A lysine on a surface loop of the Cu-Zn superoxide dismutase from Mucoromycota offers a binder both a positive charge and a long hydrocarbon stem. Around it, this target presents further loops and short helices bearing acidic and basic side chains. Every structure and binding outcome described here is computed, with none measured.

Target sequence: MTIEAICVLRDNKSNIQGKITFTQESEDAAVNVSAHLTGLAPGKHGFHIHEYGDNSNGCLSAGAHYNPHKKTHGCPTSLDRHVGDLGNIVADAEGVATLHHKDEHNLLKLIGPYSVIGRTIVVHKDEDDLGTGANEDSLKTGNAGDRLACGVIGISNPAK

Starting binder, an 81-residue minibinder: DNMEYKVDLRYNKETKKYEVVLEDNDGSYPPVEVTKKEAKEVFGDDFKEKELTDSWKSKEISKEKYEINKKLLLKYKKRQQ

Predicted structure:
Amino acid sequence: MTIEAICVLRDNKSNIQGKITFTQESEDAAVNVSAHLTGLAPGKHGFHIHEYGDNSNGCLSAGAHYNPHKKTHGCPTSLDRHVGDLGNIVADAEGVATLHHKDEHNLLKLIGPYSVIGRTIVVHKDEDDLGTGANEDSLKTGNAGDRLACGVIGISNPAK
Amino acid sequence: DNMEYKVDLRYNKETKKYEVVLEDNDGSYPPVEVTKKEAKEVFGDDFKEKELTDSWKSKEISKEKYEINKKLLLKYKKRQQ
């Protein structure tokens, strides 16, 4: 049974737009994340799931990186990372960014108490240093900076 | 400021040690292993080991307590090295 979730990024006073899809072939399968965004400055941008699907104060009310297991900030291929740590999305010279991530460690869930549905995707201004930076904040936020755009992850409509 | 500050506490039955996490609205720092006495210093006295075994308890704290706890946890972490 395939499970699908979707996040649509809307203009939050920026020109950033796009769609992120989450697919899982079964409850125990690795989640695949696919993203296509436009309107980003060229380069790397931190790309994370934040805990709350709460946009009442823009992207700030989404809270911190989704970290239900109280791990460190890290790269997306590490077991020792926030569940929401999806690393960087990379924009080309035209401001188009794509990402394809298979969550091999099965930290992302679309079902159960740790589901990411109803939480928020945030795209950051700066590059995520993936926990390798020189300051203490590297292990907290990856030094990714301001929140440029965000959207709530919802249940995908199968009929589309 | 409008930042929310929290301290989280768990007892890890595998290591037989307490673990503390500090977090705010921007993110959370890595867990630090602490003794029971140190857990009382950063979290307070209102916990029982059974209720914390592999289960996190959280408290909202003031900015002042958060900054004090940050310094304490760095000290505890360096002691272990």

That lysine is target K70, which meets binder D8, V21, E23 and W56. Nearby, binder residues 24 to 30, mostly a loop, reach target residues including K140 and R147. Each mutant carries swaps in the binder and is compared with the parent sequence, meaning the best design so far.

## Mutant 1

Binder loop residue P30 rests against target T72 and L139, and L74, in the binder's second helix, against target E136. What verdict describes the binding consequence of P30F with L74Y?

Prediction: Decline. It is a large one, leaving no reliable binding arrangement. Losing proline's rigidity may loosen the loop, or either aromatic ring may crowd the interface; the two swaps cannot be separated.

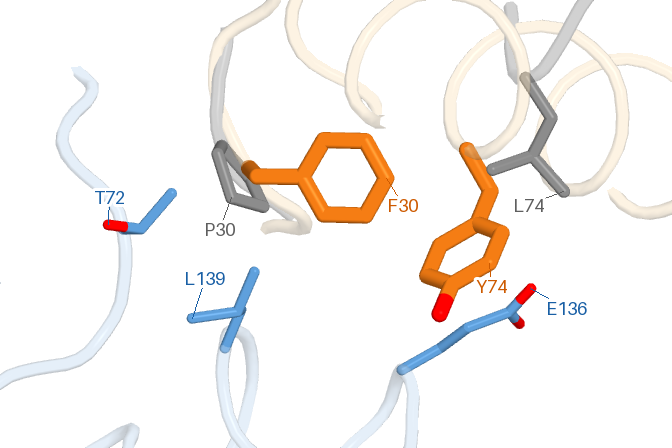
P30F and L74Y near target T72, E136 and L139, with old side chains gray, new ones orange and target residues blue. Here and below, any dashes link polar atoms that lie close in one sampled model; only those that persist from model to model count as bonds in the text.

## Mutant 2

If we introduce L74V alone, shortening the side chain that lies against target E136, should we expect the binder to improve?

Prediction: No, expect no meaningful change. Valine only grazes E136, which suggests that leucine's contact contributes little. The parent sequence stays.

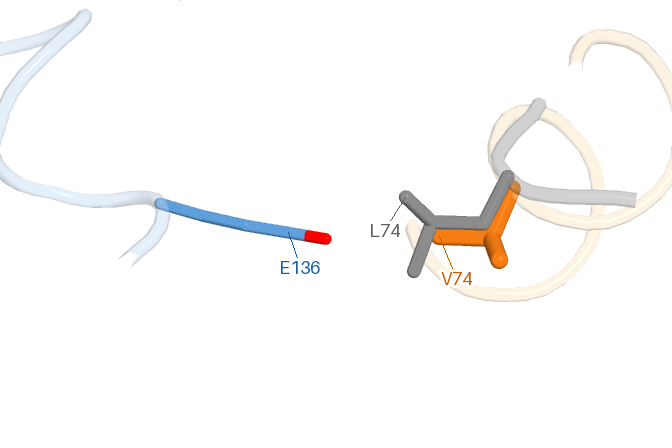
L74V beside target E136.

## Mutant 3

Binder D24, on the second strand, forms a salt bridge with target K140, and binder loop residue D26 forms one with target R147. Does D24E with D26P help or hurt?

Prediction: Hurts, badly. The binder has no dependable placement. Glutamate keeps its charge but reaches farther, while proline removes a charge and constrains the backbone. Either could disrupt this stretch.

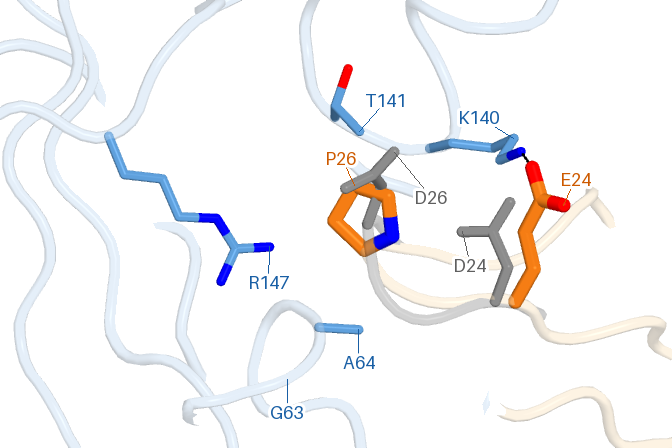
D24E and D26P with target G63, A64, K140, T141 and R147.

## Mutant 4

Binder P30 contacts target T72 and L139, and binder L74 contacts target E136. What follows from P30M with L74Y?

Prediction: Decline. Again it is steep, and the complex is uncertain. Flexible methionine fares like phenylalanine, but both mutants lose the proline and gain Y74, so either shared feature could be responsible.

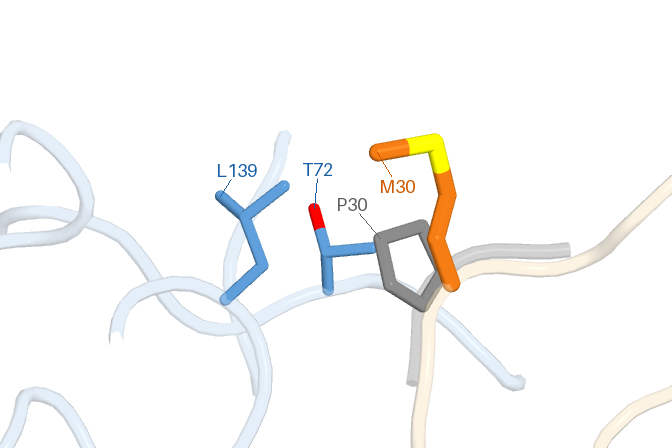
P30M beside target T72 and L139.

## Mutant 5

Binder loop residue G27 only brushes target A64, K140 and T141. Should we expect G27E to improve the binder?

Prediction: No, expect a large decline. No convincing complex emerges, despite the positive K140 nearby. Glycine probably permits a bend or close approach that a larger residue cannot manage.

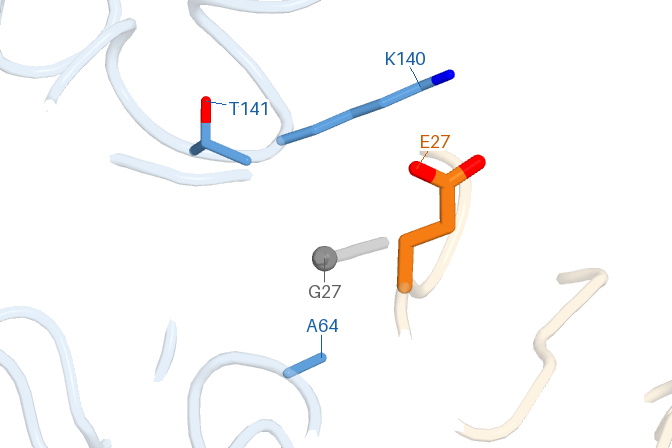
G27E among target A64, K140 and T141.

## Mutant 6

Binder D8, on the first strand, lies against target K70 and pairs with its charge, while binder G27 skims the target surface. Does D8W with G27W help or hurt?

Prediction: Hurts, severely. The binder's position becomes unclear. Bulk at position 27 is a plausible cause, given G27E, but the loss of D8's acid may matter too.

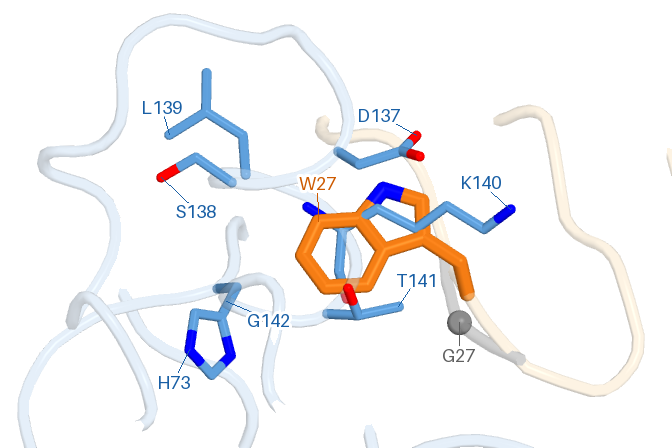
G27W laid onto the parent's pose, near target H73 and residues D137 to G142.

## Mutant 7

Binder K6, on the first strand, makes only glancing contact with target Y52. Which word sums up the effect of K6L on binding?

Prediction: Decline. The drop is large, with no trustworthy arrangement of the two proteins. So faint a contact does not explain it, though leucine does remove a charged, hydrogen-bonding tip.

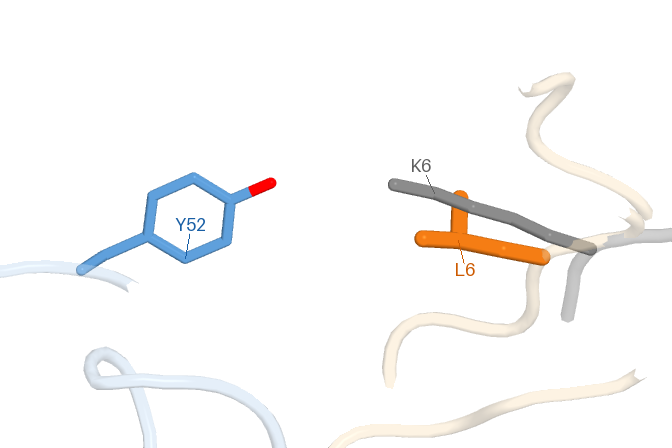
K6L beside target Y52.

## Mutant 8

If we introduce D24Q at the binder's salt bridge with target K140, should we expect an improvement?

Prediction: No, expect a sharp decline. The model cannot place the binder with confidence. Glutamine is both neutral and longer, so aspartate's charge, its short reach or both appear to matter.

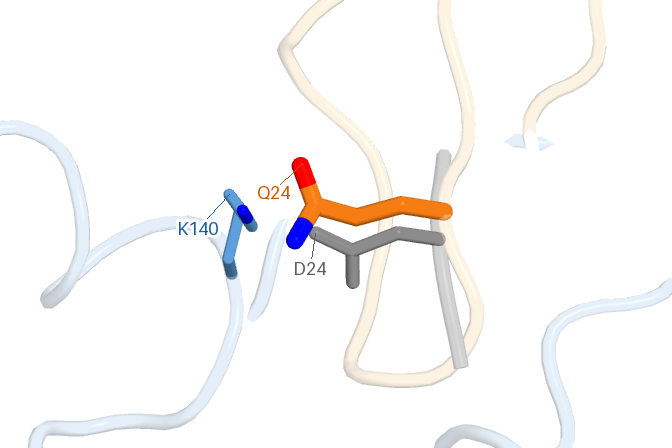
D24Q beside target K140.

## Mutant 9

Binder L74 sits on the second helix, against target E136. Does L74F help or hurt?

Prediction: Helps. Phenylalanine keeps the contact with E136, and binder S28 gains a hydrogen bond from its backbone to target H82. The broad ring may fit against glutamate's stem better and subtly settle the loop. Tyrosine adds only a hydroxyl, but it is never tried without a P30 swap, so its own effect is unknown. L74F enters the parent sequence.

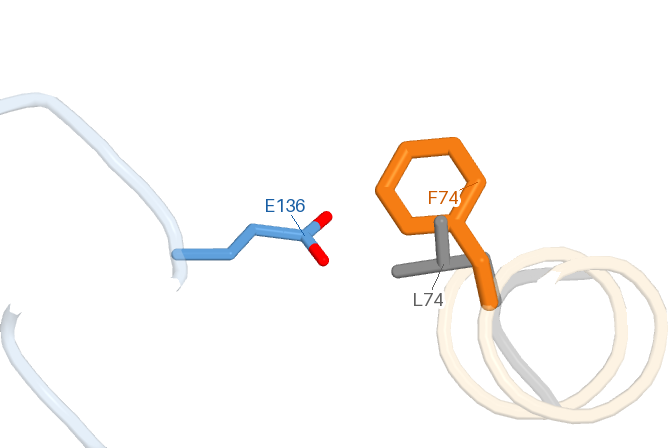
L74F beside target E136.

## Mutant 10

Binder E4 lies in a loop with no lasting target contact, while W56, in another binder loop, leans on target K70. What do E4S and W56F together do to binding?

Prediction: Improvement. S4 likewise has no stable contact, and F56 still leans on K70. Binder N25 gains a hydrogen bond to the backbone of target L60 and contact with target G63. A smaller ring may let the binder seat more closely, although neither swap can take the credit alone. Both join L74F in the parent sequence.

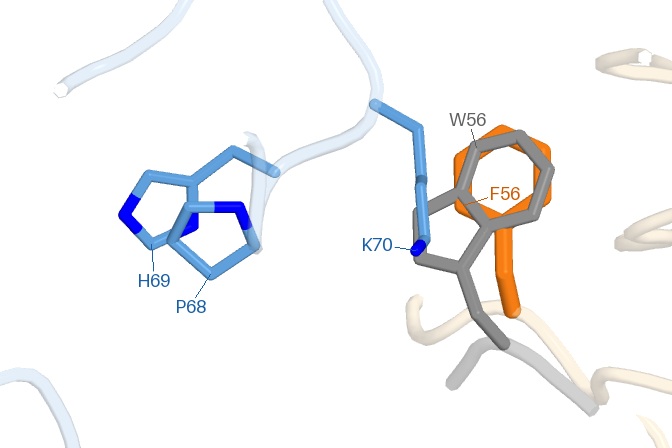
W56F near target P68, H69 and K70.

## Mutant 11

Binder D26 pairs with target R147, and binder F56 lies along target K70. If we introduce D26E and F56L, should we expect the binder to improve?

Prediction: No, expect a large decline. Yet both interactions survive, and binder R10 gains hydrogen bonds to the backbone of target H69 and K70. The contacts do not account for the result. The longer acid may strain the loop, or leucine may cover the lysine less well than a ring.

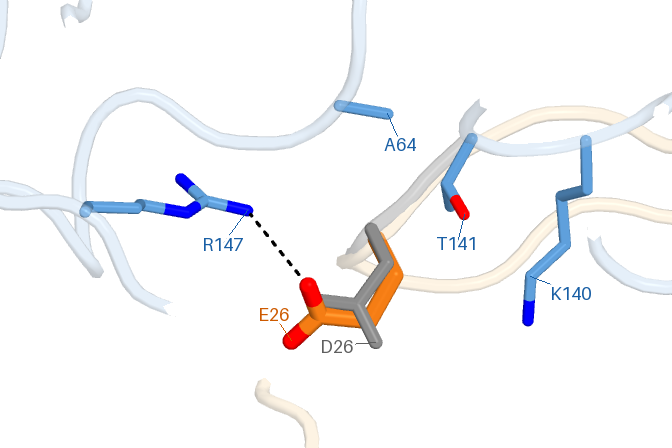
D26E with target A64, K140, T141 and R147.

## Mutant 12

Binder D24 nestles against target K140 in a salt bridge. Binder loop residue S28 hydrogen-bonds to target N67 and, through its backbone, to target H82. Does D24N with S28D help or hurt?

Prediction: Hurts, considerably. N24 makes only a hydrogen bond to K140. D28 keeps N67 and gains a salt bridge with target K70, but loses H82. Binder N25 loses its links to target L60 and G63, and binder K6 loses a hydrogen bond that it makes to target Y52 in the parent. The new charge pair seems not to repay these losses, whichever swap causes them.

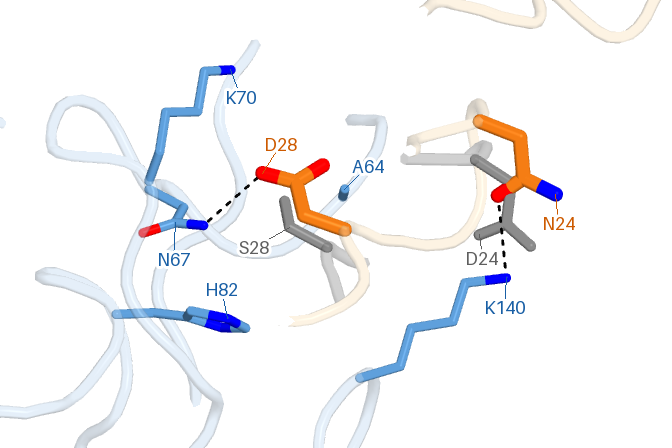
D24N and S28D with target A64, N67, K70, H82 and K140.

## Mutant 13

Binder E23, on the second strand, forms a salt bridge with target K70. What verdict describes the consequence of E23M?

Prediction: Decline. It is a large one. Methionine scarcely reaches K70, and the hydrogen bond from binder K6 to target Y52 disappears. The position probably needs a charge, which a hydrophobic chain of similar length cannot supply.

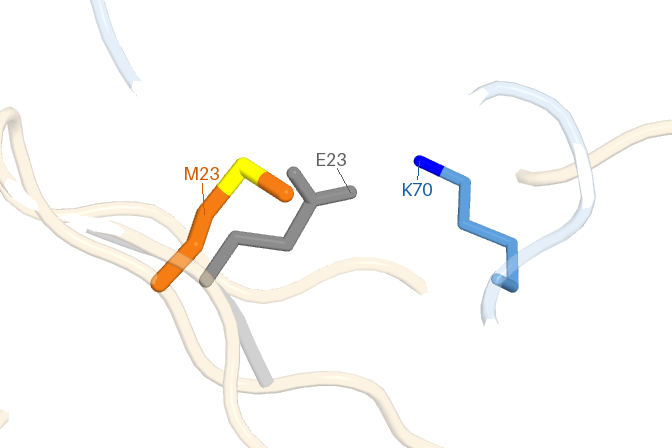
E23M beside target K70.

## Mutant 14

Binder D24 holds target K140 through close contact and opposite charge. Should we expect D24Y to improve on it?

Prediction: No, expect a steep decline. No credible complex forms in the model. Aromatic rings can lie against lysines, but this position seems to need a short acid, as every replacement tried changes the length or charge.

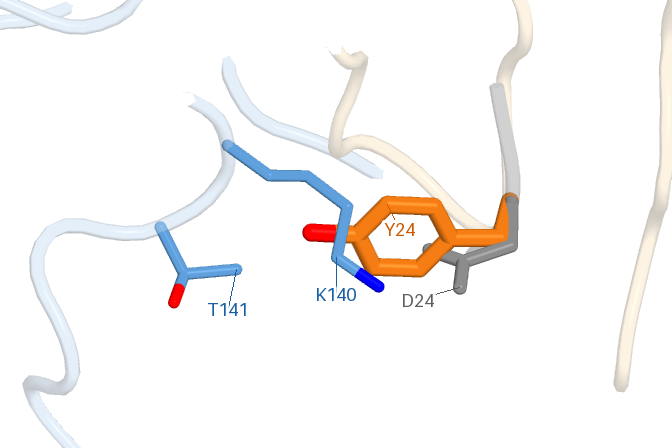
D24Y laid onto the parent's pose, near target K140 and T141.

## Mutant 15

Binder D26 pairs with target R147. Y29, in the same binder loop, lies against target E136 and K140 and hydrogen-bonds to target D137. Does D26L with Y29K help or hurt?

Prediction: Hurts, greatly. The binding arrangement is left in doubt. Leucine cannot pair with arginine's charge, and lysine lacks tyrosine's flat ring and may be repelled by K140. Their separate contributions are unknown.

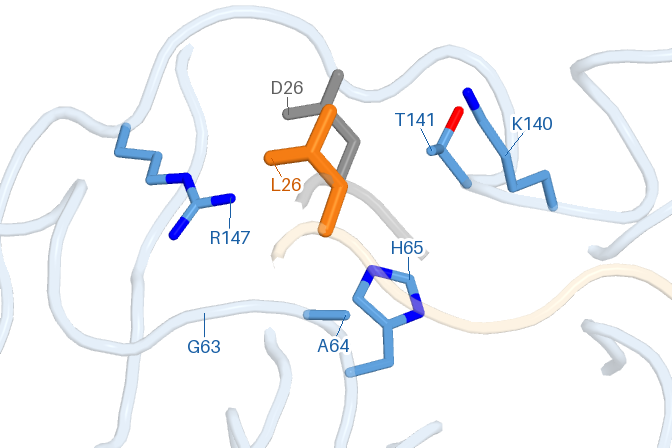
D26L laid onto the parent's pose, near target G63, A64, H65, K140, T141 and R147.

## What the target wants

The best design is mutant 10, carrying E4S, W56F and L74F. It is predicted to bind far better than the starting binder, with a confidently modelled interface.

Final sequence: DNMSYKVDLRYNKETKKYEVVLEDNDGSYPPVEVTKKEAKEVFGDDFKEKELTDSFKSKEISKEKYEINKKLLFKYKKRQQ

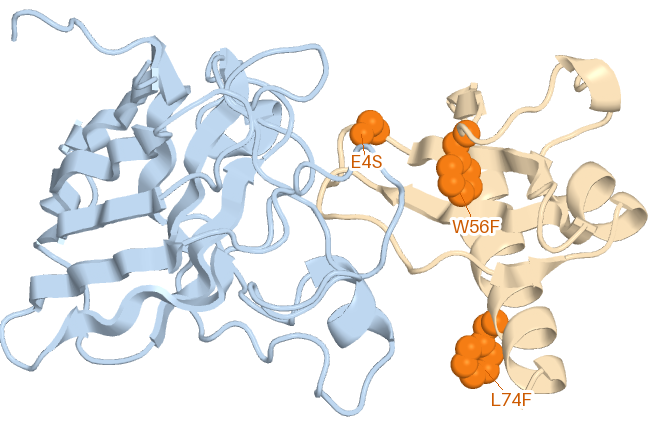
The final complex, with the target pale blue, the binder pale orange and side chains that differ from the start as orange spheres.

The predictions favor acids facing the target's positive charges: binder D8 and E23 at target K70, binder D24 at target K140, and binder D26 at target R147. Single swaps support this at positions 23 and 24, while the evidence at 8 and 26 comes from paired swaps.

The favored design also uses aromatic rings against the stems of charged side chains, with binder F56 on target K70, binder F74 on target E136, and binder Y29 on target E136 and K140. Its loop keeps N25 bonded to the target backbone, a tiny G27, a small polar S28, and P30 against target T72 and L139. Binder K6 hydrogen-bonds to target Y52, while binder M3 and K77, never varied, meet target L60 and E136 respectively.

The predictions argue against neutralizing the interface acids, enlarging G27 or making K6 hydrophobic. Lengthening either aspartate at 24 or 26, or replacing P30, also looks risky, though only in combination with other swaps. Above all, they favor preserving binder residues 23 to 30 and refining the hydrophobic contacts around them.